The target is a DUF3136 domain-containing protein from Cyanobacteriota, possibly just one domain of it: MSQLTFTTDLTIAELETSFSIYCKALRILVLEERTINQIRRSVCWRRLSSLHEALPYRYGDPSHLYFLIKRECGK

The starting binder is an antibody Fv: VH: EVQLQQSGPELEKPGASVKISCMASGYTFTLSLMNWVKQSNGKSLEWIGNIESENGVARYNQKFKDKATLTVDKSSSTAYMQLKSLTSEDSAVYYCARIDLLSLDGYILDYWGQGTSVTVSS VL: DIVMTQSPATLSVTPGDRVSLSCRASQSIGDDLHWYQQKSHESPRLLIKYSSESGIPSRFSGSGSGSDFTLSINSVEPEDVGVYYCQNGYSDKLTFGSGTKLEIK

The predicted pose of the binder on its target:
Amino acid sequence: MSQLTFTTDLTIAELETSFSIYCKALRILVLEERTINQIRRSVCWRRLSSLHEALPYRYGDPSHLYFLIKRECGK
Amino acid sequence: EVQLQQSGPELEKPGASVKISCMASGYTFTLSLMNWVKQSNGKSLEWIGNIESENGVARYNQKFKDKATLTVDKSSSTAYMQLKSLTSEDSAVYYCARIDLLSLDGYILDYWGQGTSVTVSS
Amino acid sequence: DIVMTQSPATLSVTPGDRVSLSCRASQSIGDDLHWYQQKSHESPRLLIKYSSESGIPSRFSGSGSGSDFTLSINSVEPEDVGVYYCQNGYSDKLTFGSGTKLEIK
């Protein structure tokens, strides 16, 4: 079930932009002085967790990442 | 003050396509996910998918992956859903509904559009 | 998929009655259960758990955790007629119960 919500089909560019917006949301929650337990229930935390789990499996190896980026660039 | 205004009713023939819009106001559009929900027979609710309003990255219920395409226009704070290859099974009311990225209550649909009726007839 | 089962399908009551609507998830979803009210010819709207927000009457309250949840209305009013849906908010794949229709006799 968790793999049906996973982000492994995203391009590297899409992963970068998704990560950025969820980090922005997390920063706002921290500035609002929400507790870590409250934040762990947030949408941005759950999306960041999903992105984090995907990276070591699909995008953590620089050689694999090189070939994925090369393909995205049409090479 | 949060409002989601959807486009008007659609009447189409089998095989056609429709594109439904959902214009958002009263909040920071880019800090949200726009969700789409199908209501069949005036009761059954099914989640179609959602899209990151900032960057257009979408996620789909597998059932709708080959039926629906979600897009956004950030400059107009408008989300779109296109339904292709229409059949009578696609006749339903379709809602857009917001998830706030700052929500502390999980995936909660806190504001809904008024709905768009799609009728597919021979 | 997390299946949401609501009961009863239809509930016919007299104004002033206390009623309870049941929702069960096929697996634990912690506290991530949300309730929506849909009146005739309207879109669904979120029912807020806390009575002080968004004009939701205090007569509505939610309870339960894990897999068994209840929506309570402590004194039904005629304007409460409609369908009530529960929704799994635990996972990114949102699922809804089939709804409980509330009617006034």
């Amino acid at each position: 079930m968790s793999q049906l919500t996973f982000t492994t089909d995203l391009t590297i560019a899409e992963l970068e932009t998704s990560f950025s917006i969820y980090c922005k949301a997390l920063r706002i929650l921290v500035l609002e002085e929400r507790t870590i337990n409250q934040i762990r229930r947030s949408v941005c935390w759950r999306r960041l967790s999903s992105l984090h789990e995907a990276l070591p499996y699909r995008y953590g190896d620089p050689s694999h990442l090189y070939f994925l980026i090369k393909r995205e660039c049409g090479k | 003050e949060v409002q989601l205004q959807q486009s008007g009713p659609e009447l189409e023939k089998p095989g056609a396509s429709v594109k439904i819009s959902c214009m958002a106001s009263g909040y920071t559009f880019t800090l949200s996910l726009m969700n789409w929900v199908k209501q069949s027979n005036g009761k059954s609710l099914e989640w179609i998918g959602n899209i990151e309003s900032e960057n257009g990255v979408a996620r789909y219920n597998q059932k709708f992956k080959d039926k629906a395409t979600l897009t956004v226009d950030k400059s107009s704070s408008t989300a779109y859903m296109q339904l292709k290859s229409l059949t009578s099974e696609d006749s339903a009311v379709y809602y857009c509904a917001r998830i706030d990225l700052l929500s502390l209550d999980g995936y909660i649909l806190d504001y809904w559009g008024q709905g768009t009726s799609v009728t597919v007839s021979s | 998929d997390i299946v949401m089962t609501q009961s009863p399908a239809t509930l016919s009551v007299t104004p002033g009655d206390r009623v309870s609507l049941s929702c069960r998830a096929s697996q634990s979803i912690g506290d991530d259960l949300h309730w929506y009210q849909q009146k005739s010819h309207e879109s669904p709207r979120l029912l807020i758990k806390y009575s002080s927000e968004s004009g939701i009457p205090s007569r509505f309250s939610g309870s339960g955790s894990g897999s068994d949840f209840t929506l309570s209305i402590n004194s039904v009013e005629p304007e409460d007629v409609g369908v009530y849906y529960c929704q799994n908010g635990y996972s990114d794949k949102l699922t809804f119960g089939s709804g409980t229709k509330l009617e006034i006799k």

Numbering is sequential along each chain; binder residues are marked VH or VL, and unmarked residues are the target's. The site is mostly helical. CDR-H3 lies across a hydrophobic patch including Tyr22, Ala25, Ile28, Leu29 and Val43, CDR-H2 meets Glu14, Thr17 and Ser18, and VL faces Arg41, Arg46 and Arg47. Every structure and binding outcome here comes from computation, not experiment.

## A lysine and two aromatics

What does VH Leu102→Lys / VL Asp32→Tyr / VL Tyr90→Trp do? The leucine rests on Ala25, Ile28 and Leu29, the aspartate pairs with Arg41 and Arg46, and the tyrosine's backbone hydrogen-bonds to Arg46.

Predicted affinity is higher, and this candidate becomes the current lead. VH Lys102 keeps the leucine's partners, while VL Tyr32 and VL Trp90 lie against Arg41 and Arg46, respectively. Aromatic packing may compensate for the lost salt bridges, though no substitution can be credited individually.

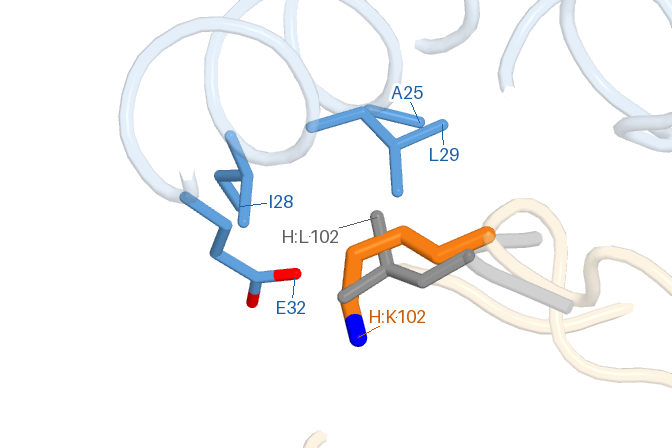
VH Leu102→Lys near Ala25, Ile28, Leu29 and Glu32, with the old side chain gray, the new one orange and target residues blue. Throughout, dashed lines are the polar contacts of just the one model drawn; the description keeps to bonds found in a majority of the models.

## A larger ring in CDR-H3

VH Tyr107 sits against Val43, so how does VH Tyr107→Trp fare?

It is expected to reduce affinity greatly. No reliable binding pose emerges, perhaps because the larger ring does not fit.

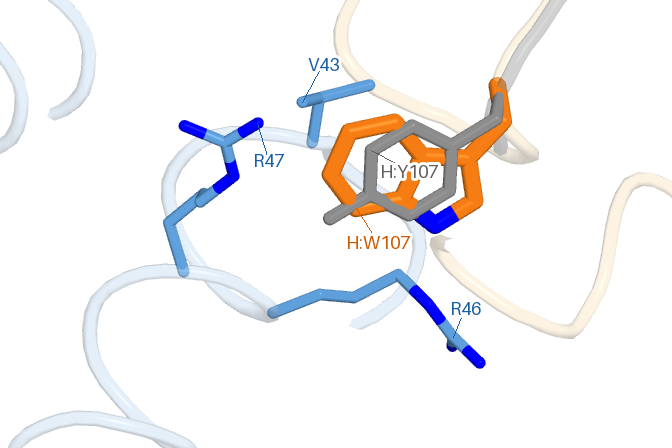
VH Tyr107→Trp laid onto the earlier pose, near Val43, Arg46 and Arg47.

## A hydroxyl in CDR-L1

Does VL Tyr32→Phe, which removes the hydroxyl from the ring against Arg41, matter?

Predicted affinity is about the same, and the tyrosine stays. Phenylalanine also covers Arg41, suggesting that the ring supplies the contact.

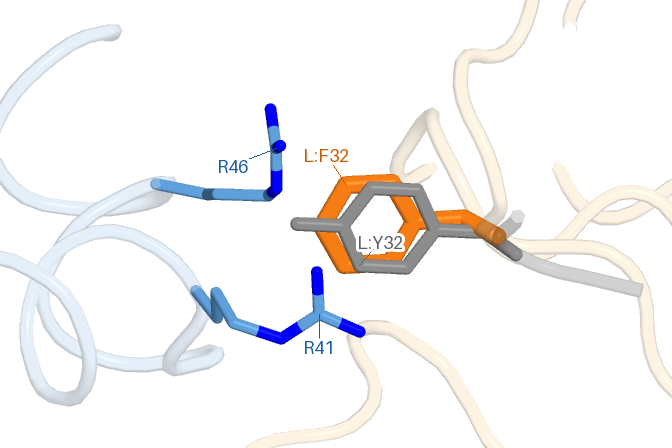
VL Tyr32→Phe beside Arg41 and Arg46.

## Ring size in CDR-L3

VL Trp90 holds Arg46 through packing and a backbone hydrogen bond. What about the reversal, VL Trp90→Tyr?

The prediction hardly moves, so the current lead keeps tryptophan. Tyrosine preserves both interactions, and either ring seems adequate.

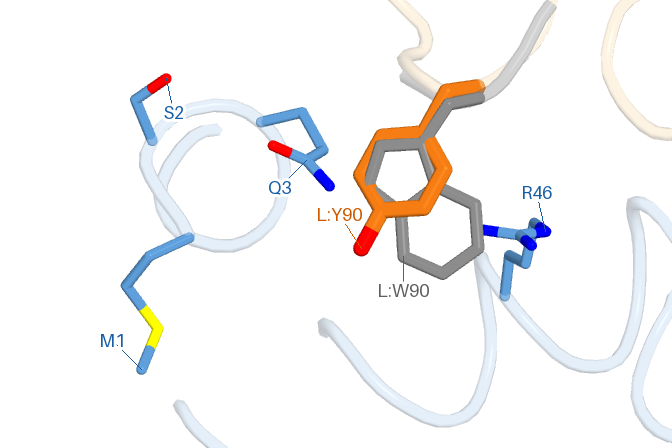
VL Trp90→Tyr with Arg46 and the target's N-terminal residues.

## From acid to aromatic

What happens when VL Asp92→Tyr replaces a salt-bridge partner of Arg47?

The substitution is expected to enhance affinity and is carried forward. The tyrosine meets Asp9 and the pose shifts: VH Asn55 gains a hydrogen bond to the Glu14 backbone, while VH Leu33 and VH Asn50 loosen their hold on Arg47. The benefit may come from this wider resettling.

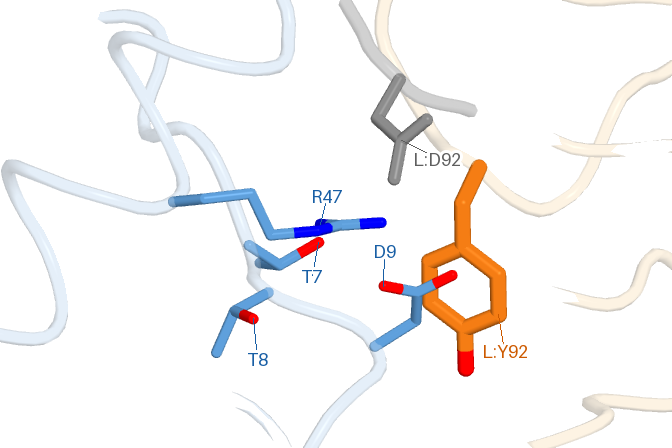
VL Asp92→Tyr among Thr7, Thr8, Asp9 and Arg47.

## The neighboring lysine

VL Lys93 has no lasting contact with the target. Does VL Lys93→Val change anything?

Predicted affinity is far lower. Valine makes no lasting contact either, and VL Trp90 loses a hydrogen bond to the Thr5 backbone. Direct contacts explain little here; the loop's shape may be affected.

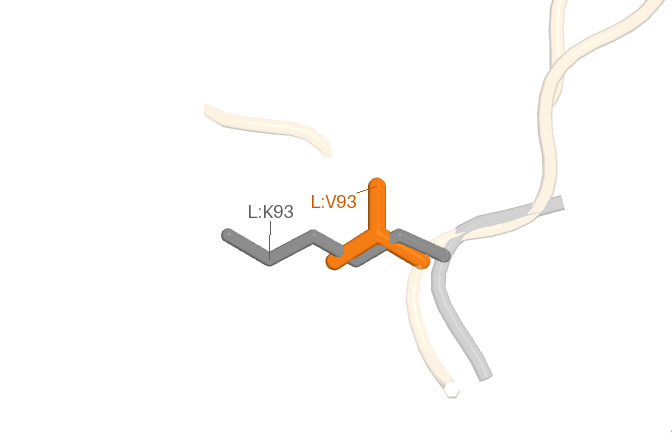
VL Lys93→Val, with no target residue close enough to draw.

## Substitutions across three loops

How does VH Asn55→Ser / VH Gly106→Pro / VL Ile29→Leu compare? The asparagine hydrogen-bonds to Ser18 and the Glu14 backbone, the glycine bonds backbone to backbone with Arg41, and the isoleucine grazes Leu4.

This candidate is expected to reduce affinity sharply. The pose shifts, those contacts disappear, and proline merely brushes Val43. Proline's rigid backbone and missing amide hydrogen could contribute, as could serine's shorter reach.

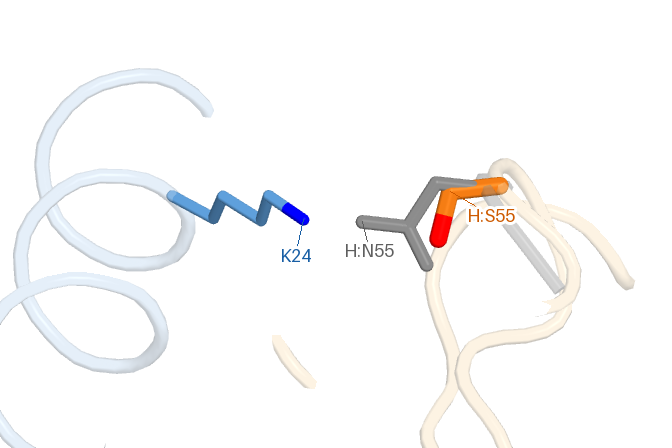
VH Asn55→Ser with Lys24, the old binder laid onto the new pose.

## Moving a negative charge

What follows from VH Leu104→Val / VH Gly106→Asp / VL Asp31→Thr? The leucine touches Leu29, Arg34 and Gln38, both VH residues bond to Arg41 through their backbones, and VL Asp31 pairs with its charge.

Much lower affinity is predicted. VH Asp106 forms salt bridges with Arg41 and Arg46, but valine no longer reaches Arg34 and threonine only skims Arg41. The new charge pairs apparently cannot offset the combined costs.

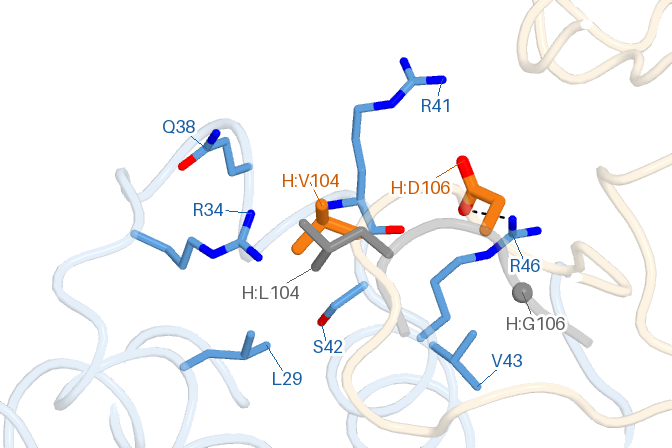
VH Leu104→Val / VH Gly106→Asp near Leu29, Arg34, Gln38, Arg41 and Arg46.

## Two phenylalanines and an amide

VH Leu33 grazes Arg47, VH Asp105 grazes Arg41, and VL Tyr92 rests on Asp9. Where does VH Leu33→Phe / VH Asp105→Asn / VL Tyr92→Phe take the design?

To far lower predicted affinity, in a different pose. VH Phe33 meets Ile21, VH Asn105 lies against Tyr22, Val43 and Cys44, and VL Phe92 reaches Glu14 and Thr17. The rearrangement obscures which substitution is responsible.

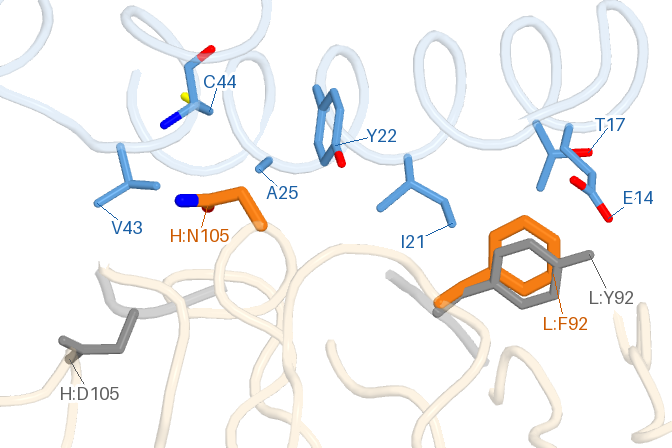
VL Tyr92→Phe / VH Asp105→Asn near Glu14, Thr17, Tyr22 and Val43, the old binder laid onto the new pose.

## The base of CDR-H3

What comes of VH Ile99→Val / VH Ile108→Leu? The first isoleucine only brushes Val43, and the second has no persistent target contact.

The pair is expected to enhance affinity and joins the current lead. VH Val99 settles against Val43, VH Leu108 still lacks a steady partner, and CDR-H2 gains hydrogen bonds to Thr17 and Ser18. Together, the substitutions may seat the loops better.

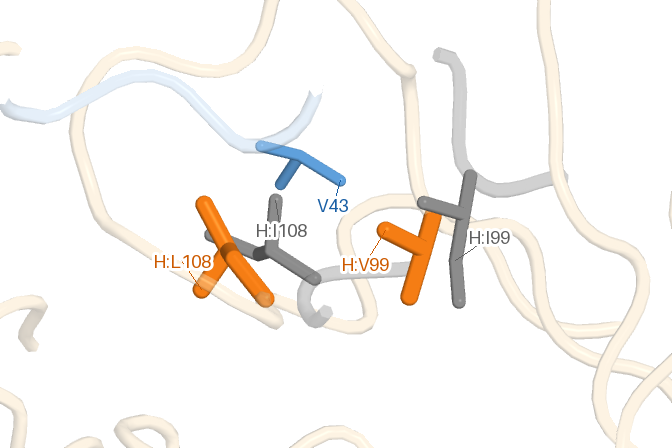
VH Ile99→Val / VH Ile108→Leu with Val43.

## An isoleucine and two reversals

How about VH Val57→Ile / VH Lys102→Leu / VL Trp90→Tyr? The valine touches Leu10 and Glu14, the lysine spans Ala25, Ile28 and Leu29, and the tryptophan holds Arg46.

Predicted affinity is much lower. Those contacts all survive, with isoleucine adding Thr17 and tyrosine another hydrogen bond to Arg46. VH Asn55, however, loses its bonds to Thr17 and Ser18, so a disturbed CDR-H2 is one possible cause.

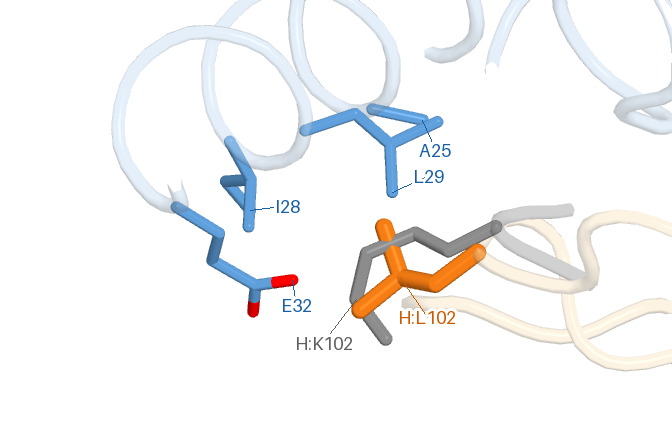
VH Lys102→Leu beside Ala25, Ile28, Leu29 and Glu32.

## From glycine to leucine

VH Gly106 now lightly touches Arg41 and Val43. What does VH Gly106→Leu bring?

A large drop in affinity is predicted, with no dependable pose. Given the earlier proline and aspartate candidates, the loop may need glycine's small size or backbone freedom.

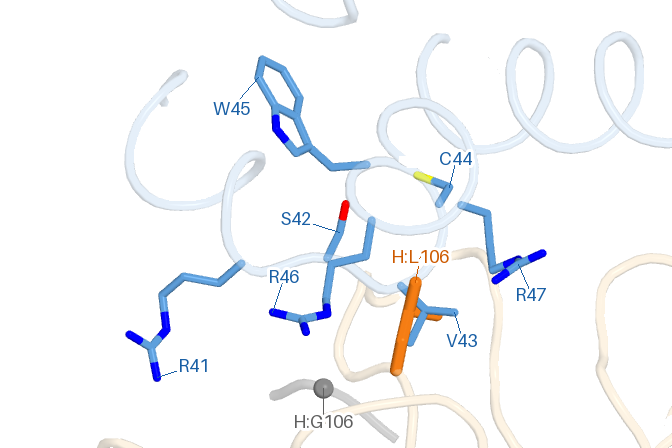
VH Gly106→Leu laid onto the earlier pose, alongside Arg41 through Arg47.

## A polar residue in CDR-H3

VH Leu101 nestles against Ile21 and Tyr22 and shares a backbone hydrogen bond with Cys44. What is the effect of VH Leu101→Thr?

It is expected to reduce affinity substantially. Threonine retains Tyr22 and the backbone bond but loses Ile21, suggesting that this patch needs a longer hydrophobic side chain.

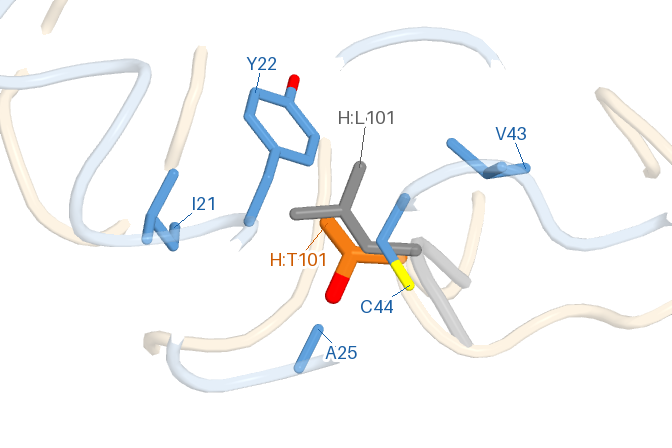
VH Leu101→Thr among Ile21, Tyr22, Ala25, Val43 and Cys44.

## From acid to amide

How does VL Asp31→Gln play out, given the aspartate's salt bridge with Arg41?

Predicted affinity ends up far lower. Glutamine finds no stable contact, and although VH Lys102 gains a salt bridge with Glu32, CDR-H3 loses packing against Ala25 and Leu29. The original charge pair probably helps anchor the binder.

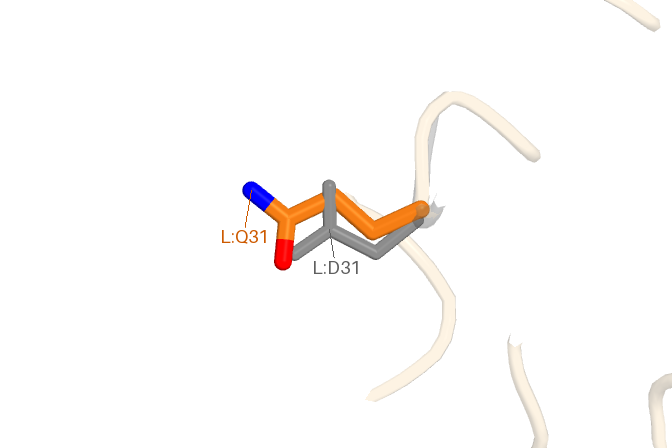
VL Asp31→Gln, the old binder laid onto the new pose, with no target residue near enough to draw.

## A charge in CDR-H1

VH Thr30 just reaches Ile21. Does VH Thr30→Asp make a difference?

Predicted affinity is essentially unchanged, and threonine stays. Aspartate forms a salt bridge with Lys24, but the cost of shedding water may cancel the attraction.

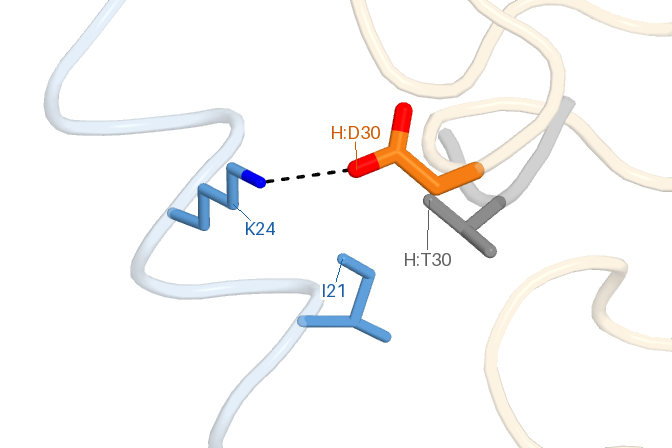
VH Thr30→Asp near Ile21 and Lys24.

## CDR-H2 and CDR-H3 together

What does VH Val57→His / VH Ser103→Asp / VH Gly106→Ala do? The valine contacts Leu10 and Glu14, the serine bonds backbone to backbone with Val43, and the glycine skims Arg41 and Val43.

The combination is expected to reduce affinity greatly. In a shifted pose, histidine and aspartate have no lasting contacts, and alanine only grazes Val43. Lost packing, lost backbone pairing or a stiffer loop could each contribute.

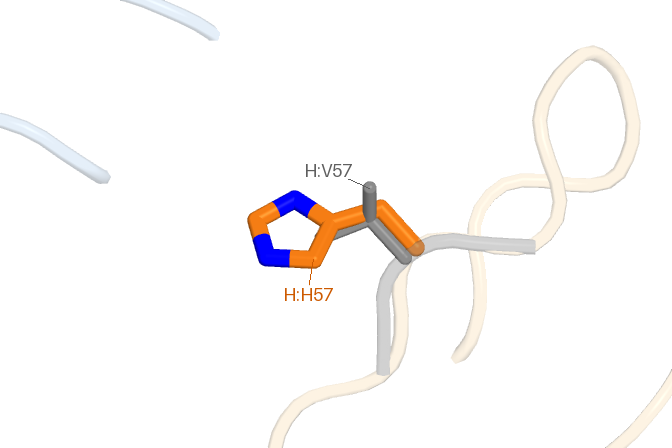
VH Val57→His, the old binder laid onto the new pose, with no target residue within drawing range.

## What the target wants

The best design is the candidate that added VH Ile99→Val / VH Ile108→Leu to VH Leu102→Lys / VL Asp32→Tyr / VL Tyr90→Trp / VL Asp92→Tyr. Its interface is modelled confidently, and its predicted affinity is far higher than the starting binder's: VH: EVQLQQSGPELEKPGASVKISCMASGYTFTLSLMNWVKQSNGKSLEWIGNIESENGVARYNQKFKDKATLTVDKSSSTAYMQLKSLTSEDSAVYYCARVDLKSLDGYLLDYWGQGTSVTVSS VL: DIVMTQSPATLSVTPGDRVSLSCRASQSIGDYLHWYQQKSHESPRLLIKYSSESGIPSRFSGSGSGSDFTLSINSVEPEDVGVYYCQNGWSYKLTFGSGTKLEIK

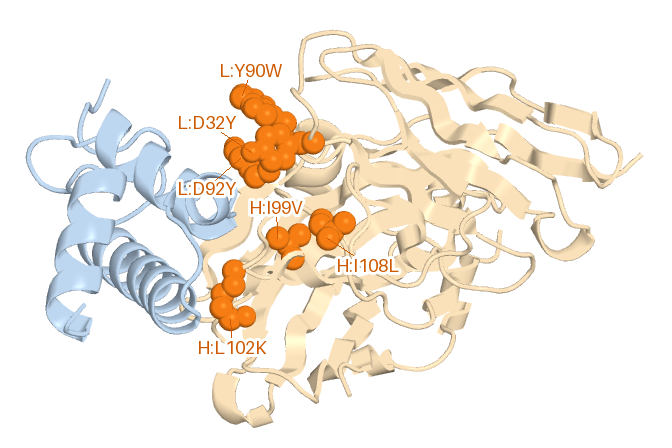
The final complex, with the target pale blue, the binder pale orange and side chains that differ from the start as orange spheres.

The predictions favor a CDR-H3 that covers the hydrophobic patch with VH Val99, VH Leu101, VH Leu104 and the side chain of VH Lys102, while the backbones of VH Leu101 and VH Ser103 pair with Cys44 and Val43. In CDR-H2, they favor polar VH Glu52 and VH Asn55 for hydrogen bonds around Ser18, with compact VH Val57 against Leu10 and Glu14. Arg41 appears to want an acid at VL position 31 and accepts tyrosine or phenylalanine at VL position 32, while Arg46 accepts tryptophan or tyrosine at VL position 90.

The predictions argue against replacing VH Gly106, enlarging VH Tyr107, making VH Leu101 small and polar, neutralizing VL Asp31 or swapping VL Lys93 for valine. Extra salt bridges are no guarantee of higher predicted affinity, and residues with little direct contact can still matter greatly.